The target was an aminopyrimidine aminohydrolase from Pseudomonadota. The site was a mostly helical surface on which aromatic and aliphatic side chains lay among charged ones, including several glutamates.

Target sequence: MTQSKTPLSERIRVASQPAWDGMQEHPFVTAIEADRLSDAEFRAYLIYECDFVETAMLIFGHMLVKAPGLEERRWLAGVLQALAVEQIGYFETTFAKLGITTEVRAKAMPPSVLAFRDGMLKIAAEGNYLDGVAIMLAAEWMYATWCSRAAKCTISNPVLKRWVDLHAEPEFLAQADWLRRQIDSATPALEPQLAASFRHALELEIDFHTAPLERTA

The starting design was a 63-residue minibinder with three helices: SISEEQKEQILRRARAIANSPEPGIFPFFAFFILLFRDNPESFTEEEKELVKRAARRRREALR

Computed backbone of the complex, before any changes:
Amino acid sequence: MTQSKTPLSERIRVASQPAWDGMQEHPFVTAIEADRLSDAEFRAYLIYECDFVETAMLIFGHMLVKAPGLEERRWLAGVLQALAVEQIGYFETTFAKLGITTEVRAKAMPPSVLAFRDGMLKIAAEGNYLDGVAIMLAAEWMYATWCSRAAKCTISNPVLKRWVDLHAEPEFLAQADWLRRQIDSATPALEPQLAASFRHALELEIDFHTAPLERTA
Amino acid sequence: SISEEQKEQILRRARAIANSPEPGIFPFFAFFILLFRDNPESFTEEEKELVKRAARRRREALR
Repeated sequence: MTQSKTPLSERIRVASQPAWDGMQEHPFVTAIEADRLSDAEFRAYLIYECDFVETAMLIFGHMLVKAPGLEERRWLAGVLQALAVEQIGYFETTFAKLGITTEVRAKAMPPSVLAFRDGMLKIAAEGNYLDGVAIMLAAEWMYATWCSRAAKCTISNPVLKRWVDLHAEPEFLAQADWLRRQIDSATPALEPQLAASFRHALELEIDFHTAPLERTA
Repeated sequence: SISEEQKEQILRRARAIANSPEPGIFPFFAFFILLFRDNPESFTEEEKELVKRAARRRREALR
């Protein structure tokens, strides 16, 4: 045996390999890589992403209350500020630019988008601090991974191109790395629980990303 | 275009990052960068250079 062990974050990802591969090879992702995601599919996706911003704030809020110390709470407070001001502001400006009205945004969400919202929030609300970390790591790490790959492809839609590039930038990678270090510091006894939360989040993400493809077909 | 309030928020954060000895400790900056890149007409050339410098300093600190 070598001097080092496989980090817990890598073990839970490997334990979820079928769901991980399913997300990395998802038709939504391959459409982007092939420069074939339609404007209608992208608009639907942005609406569903915007809907999740408040849910993400609630997830990180649960983590803030349950966090083990001030260092974690300071980081989480920064994330909450970014969601509440920066990310919401981006969507409002972008929807105005794209002509996406409040009426369009207010339409009922597909079942898989609601299941993603409710499922992610349930895990954060009912689980421990690290369950919240695990579900957000699943989301951010899988995003960083496929976006880093897609950033090397031709993407004709400039808004989509910048969205993909942002998730491949060092800032986003560092955010995912922070969540990984939280998991890597956990007691090994938590591995089955964290792996289950991580996998569940990936399964919800897969269904979430299918919704834009179905609503416009 | 972006609102004057959003522009001021972006520039204030960029200035803080550009002047900080620890630019990596700031909150997530990425969506401000998306707004900046998507609305270049809202910024002067000097303001663009400030935002780009802040983004570069933060990127390097996070490597």

Every structure and binding outcome described here came from computation, not from experiment. In what follows, residues numbered up to 63 are the binder's, and those with higher numbers are the target's.

At the start, the binder's second helix laid Phe31, Leu34 and Leu35 around the target's Tyr90, while the preceding loop brought Pro27 and Phe28 to Gly78 and Ala82. The first helix made polar contacts, and the third lay near Pro170 and Glu171. This design served as the first running best.

In round 1, F31R+L35F+R37Q reduced predicted binding. Phe31 had nestled among the target's Glu86, Gln87, Tyr90 and Trp163, Leu35 had rested against Tyr90 and Thr93, and Arg37 had met Arg162. The variant could not be placed reliably. A charge in the partly aromatic surroundings of position 31 may have been costly, but the changes were not tested apart.

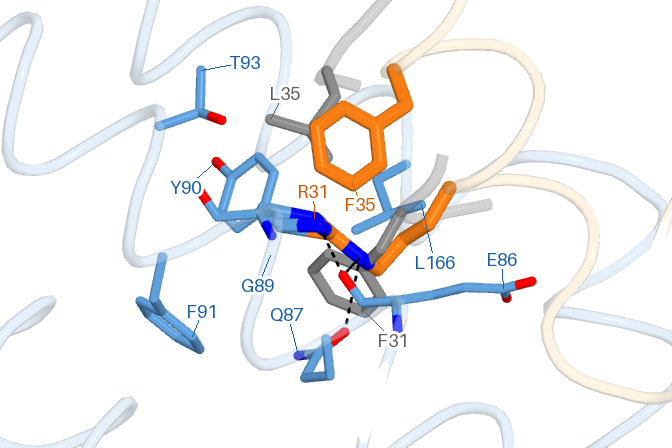
F31R and L35F near the target's Glu86, Tyr90 and Thr93, with old side chains in gray, new ones in orange and target residues in blue. These views use one predicted model apiece and draw its polar contacts as dashes; the text counts only contacts that most of the models share.

The round 2 variant, A30S+F31N+F32M, was predicted to bind more weakly. Ala30 had touched the target's Leu166 and made a backbone hydrogen bond to Glu171, while Phe32 had leaned on Glu86. The new contacts were uncertain, although removing two neighboring rings plausibly left less surface to bury.

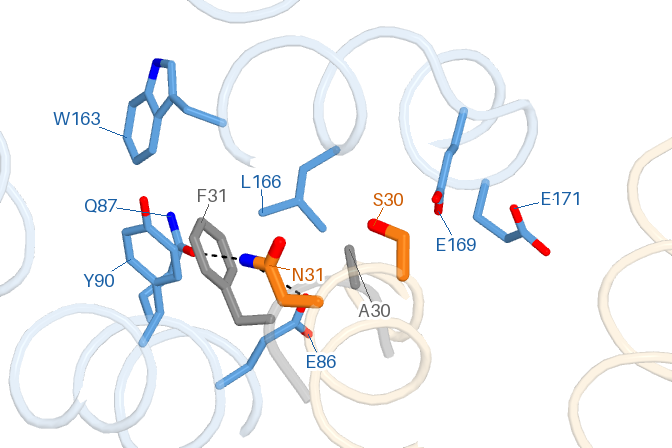
F31N and A30S beside the target's Tyr90, Trp163, Leu166 and Glu171.

Round 3 introduced F28L+R59I+L62K, which made the design less likely to bind, by the model. Phe28 had contacted the target's Ala82 and Glu171, Arg59 had lain against Pro170, and Leu62 against Glu171 and Ala174. Without a dependable structure, the loss could not be assigned to either the loop or the third helix.

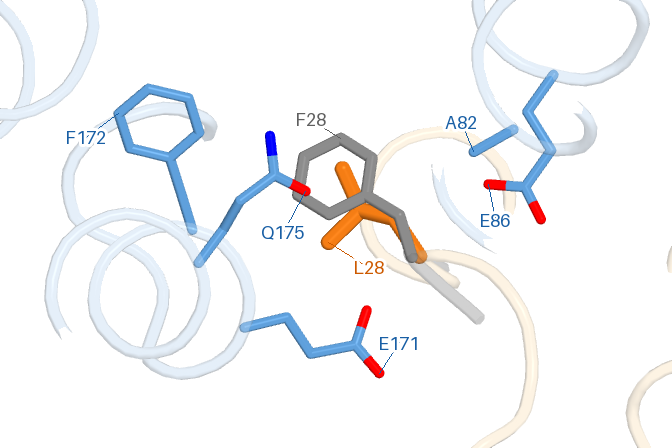
F28L among the target's Ala82, Glu171, Phe172 and Gln175.

Predicted binding was weaker with Q6L+F31Q+L35A in round 4. Gln6 had hydrogen-bonded to the target's Thr93 and the backbone of Gly89, which a leucine side chain cannot do. The other two changes took nonpolar bulk away from Tyr90. No trustworthy arrangement emerged to show which loss mattered.

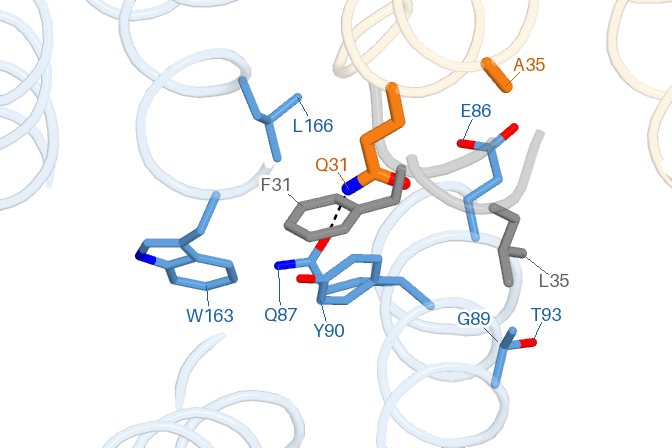
F31Q and L35A near the target's Gln87, Tyr90, Thr93 and Trp163.

In round 5, F31S+D38Q+R59W was predicted to impair binding, so the starting design remained the running best. Asp38 had formed a salt bridge with the target's Arg162. The variant's position was unresolved, but neutral glutamine could not have kept that charge pair, and serine was probably too small to fill the space left by Phe31.

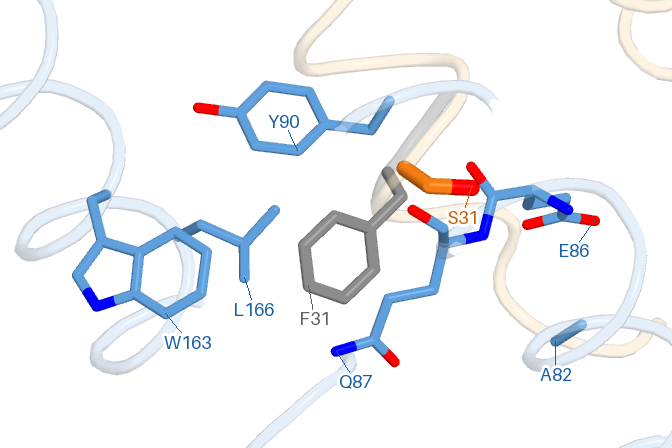
F31S, overlaid on the earlier design's pose, with the target's Glu86, Tyr90 and Trp163.

Round 6 brought Q6L+L34A+D38E, and predicted binding was greatly improved. Glu38, one methylene longer than aspartate, kept the salt bridge to the target's Arg162 and reached Tyr90 with a hydrogen bond, though the backbone bond to Lys97 was lost. Ala34 still touched Tyr90 and Leu166 but gave up leucine's contacts with Arg162 and Trp163, perhaps making room for the glutamate. Leu6 traded hydrogen bonds for simple contact with Gly89.

Elsewhere, Ile2, Gln9 and Pro27 gained contacts with the target's Thr93, Val85 and Trp75, respectively, while the losses included the salt bridge from Arg58 to Glu171. No single change could be credited, and all three passed into the new running best.

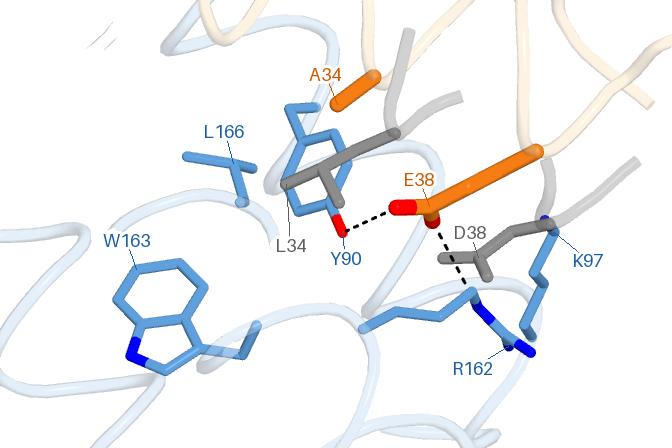
D38E and L34A beside the target's Tyr90, Arg162, Trp163 and Leu166.

The lone change in round 7, F32H, sharply reduced predicted binding. Phe32 had lain against the target's Glu86, and with histidine there the binder found no convincing placement. Glutamate has a hydrocarbon stem as well as a charged tip, and that stem may have suited a phenyl ring better than a smaller, more polar imidazole.

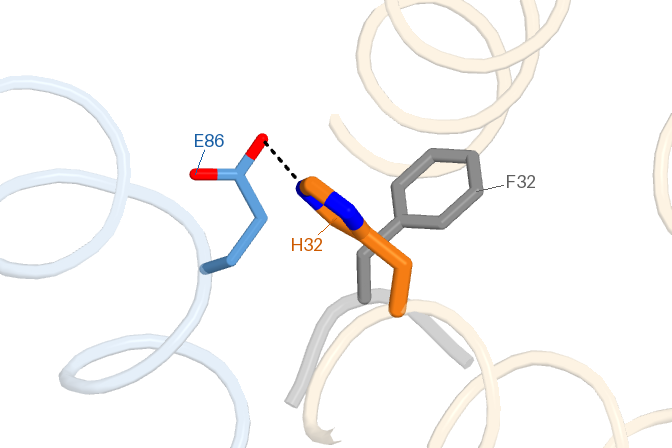
F32H next to the target's Glu86.

With I25V+F28L+R37W in round 8, the design was predicted to bind much more weakly. Ile25 had only grazed the target, but Phe28 had occupied a patch that included Val79, Leu83 and Gln175, and Arg37 had paired with Glu169. The variant's contacts could not be established. Poorer filling of that patch and loss of the salt bridge were both plausible causes.

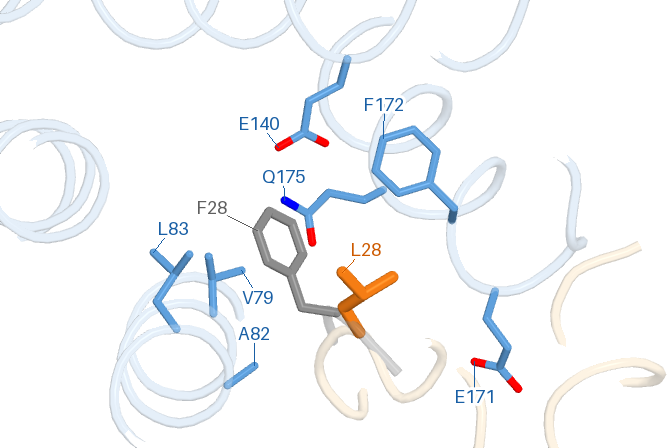
F28L among the target's Val79, Leu83, Phe172 and Gln175.

Round 9 tested F31Y+E38R+R59M, and predicted binding was far weaker. Glu38 had paired with the target's Arg162, and Arg59 with Glu171. The changes reversed the charge at position 38, removed it at 59 and added a hydroxyl to the closely surrounded ring at 31. Repulsion from Arg162 may have contributed, though the modelled complex was too uncertain to show it.

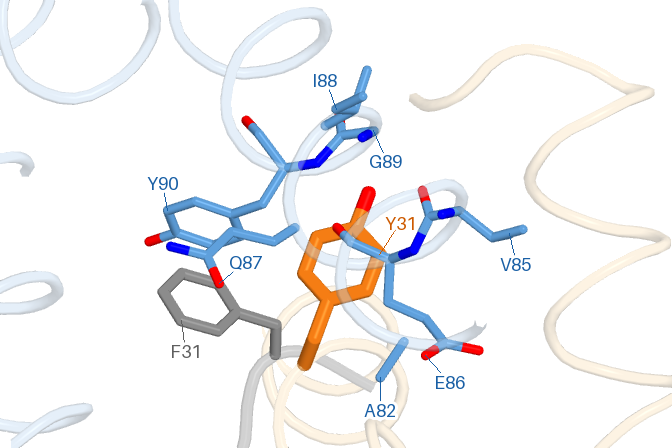
F31Y, superimposed on the earlier design's pose, near the target's Glu86, Gln87 and Tyr90.

In round 10, R13K gave a design predicted to bind much more tightly. Arg13, on the first helix, had rested against the target's Glu86 and formed a salt bridge with it. Lys13 kept both interactions and also met Gln81, restoring a hydrogen bond that arginine had made in the starting design. The compact amine apparently fitted between these partners better than the broad guanidinium group. R13K was carried forward.

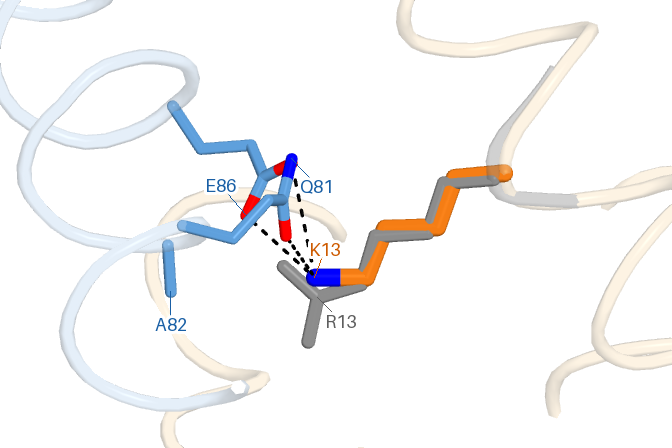
R13K with the target's Gln81, Ala82 and Glu86.

I25G+F31Q+N39F, in round 11, left the design far less likely to bind, by the model. Ile25 had been marginal, whereas Phe31 had reached the target's Tyr90, Trp163 and Leu166, and Asn39 had hydrogen-bonded to Lys97. No reliable complex was obtained, but losing either the ring or that bond could have explained the result.

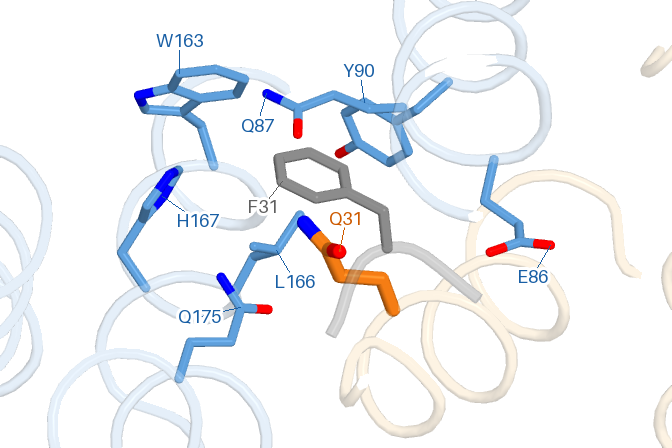
F31Q, placed on the earlier design's pose, among the target's Gln87, Tyr90, Trp163 and Leu166.

In round 12, Q9S+F31Q+F32A greatly reduced predicted binding. Gln31 stayed against the target's Glu86 and Gln87 and hydrogen-bonded to the latter, but it lost phenylalanine's contacts with Tyr90, Trp163 and Leu166. Ala32 scarcely reached Glu86, and Ser9 exchanged contact with Val85 for hydrogen bonds to Gln81 and Glu86. The added polar bonds seemingly could not repay the lost aromatic packing.

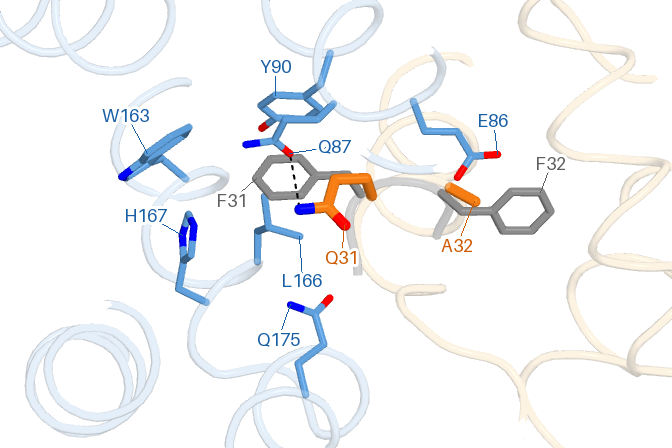
F31Q and F32A near the target's Glu86, Gln87, Tyr90 and Trp163.

Round 13 combined E5R+I25G+F29V, which was predicted to improve binding. Position 5 had no lasting contact before or after, Gly25 brushed the target's Trp75 much as isoleucine had, and Val29 met Glu171 as phenylalanine had. Glu22 lost a salt bridge to Arg74, and Phe28 lost touch with Val79. These contacts did not explain the gain. All three changes joined the running best.

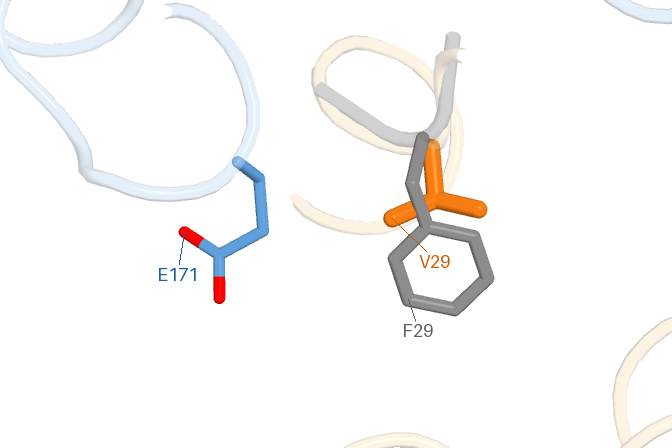
F29V beside the target's Glu171.

After G25K+F26I+F31Q in round 14, predicted binding was much weaker. The two loop positions lost their faint contact with the target's Trp75, and Phe28 parted from Phe172. As in round 12, Gln31 bonded to Gln87 but no longer met Tyr90, Trp163 or Leu166. The repeated pattern suggested that this hydrophobic cluster needed the ring.

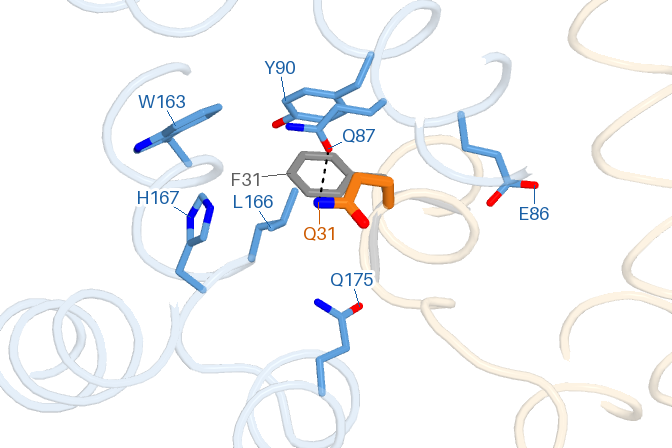
F31Q with the target's Gln87, Tyr90, Trp163 and Leu166.

Round 15 tested Q9S alone, and predicted binding was essentially unchanged. Gln9 had rested on the target's Val85, which serine hardly reached, so that contact appeared dispensable. By inference, the loss in round 12 had come mainly from replacing one or both phenylalanines. The running best kept Gln9.

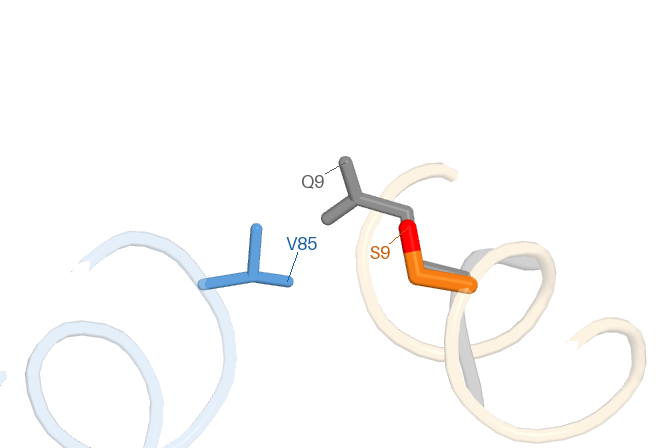
Q9S next to the target's Val85.

In round 16, K13H+F26Q+F31A was predicted to impair binding severely. Lys13 had linked the target's Gln81 and Glu86, while Phe26 had only skimmed Trp75. The new geometry was in doubt, but the largely neutral histidine was probably a poor partner for Glu86, and alanine offered little to the cluster around Trp163.

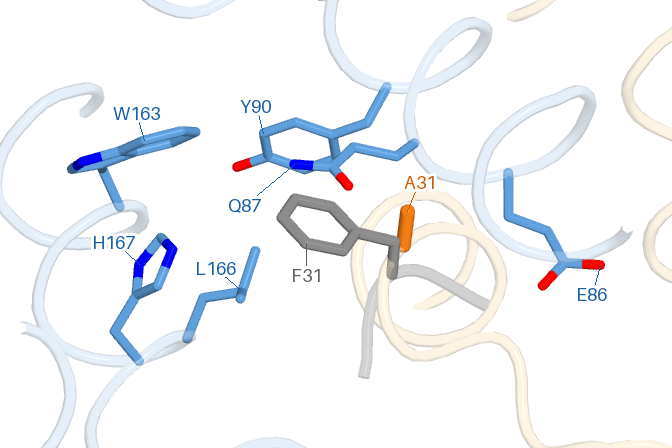
F31A, overlaid on the earlier design's pose, among the target's Tyr90, Trp163 and Leu166.

The round 17 variant, G25H+F26L+E38L, was predicted to bind far more weakly. Both loop residues had been peripheral, whereas Glu38 had held the target's Tyr90 by a hydrogen bond and Arg162 by a salt bridge. A leucine side chain can form neither, which made E38L the likeliest cause, although the variant could not be positioned with any certainty.

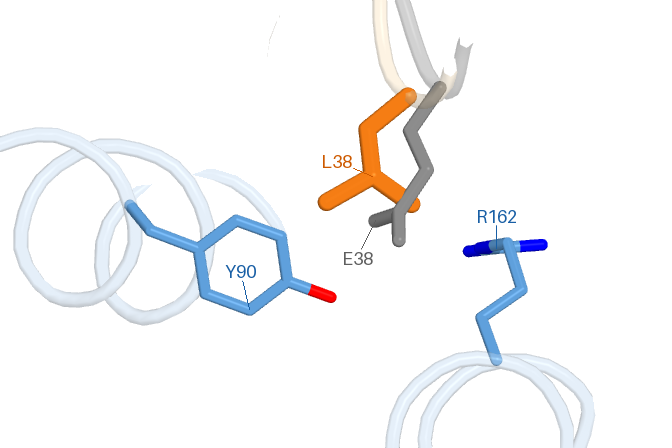
E38L, superimposed on the earlier design's pose, beside the target's Tyr90 and Arg162.

The best design overall came from round 13 and carried E5R+Q6L+R13K+I25G+F29V+L34A+D38E. Its interface was modelled with confidence, and its predicted binding was far stronger than that of the starting design.

Final sequence: SISERLKEQILRKARAIANSPEPGGFPFVAFFIALFRENPESFTEEEKELVKRAARRRREALR

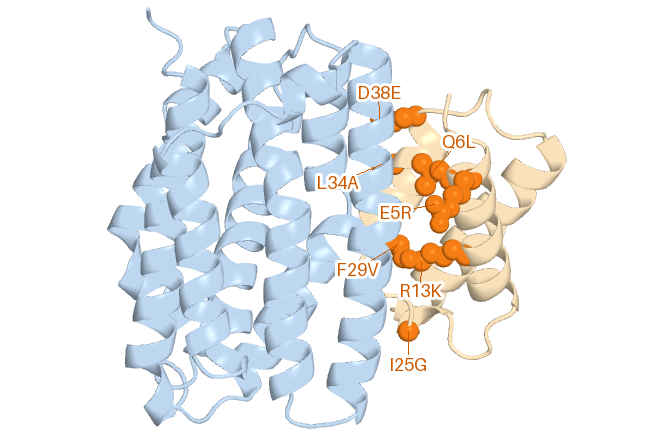
The whole final complex, with the target in pale blue, the binder in pale orange and the side chains that differ from the start as orange spheres.

Taken together, the predictions favored an aromatic center flanked by charged side chains of suitable length. On the binder, Phe31 met the target's Tyr90, Trp163 and Leu166, Phe32 covered Glu86, and Phe28 lay against Ala82, Leu83, Phe172 and Gln175. Every variant that replaced one of these rings was predicted to bind more weakly, although only Phe32 was tested alone.

Around that center, the model preferred lysine to arginine at position 13, facing Gln81 and Glu86. As part of a combined change, it also favored glutamate at 38, facing Tyr90 and Arg162, with a small alanine at 34 and leucine at 6. Arg37 and Arg59 supplied positive partners for the target's Glu169 and Glu171, while positions 9, 25 and 29 tolerated smaller residues. The predictions argued against shrinking the central phenylalanines or making them polar, even for an extra hydrogen bond, and against neutralizing or reversing the charges that paired with the target.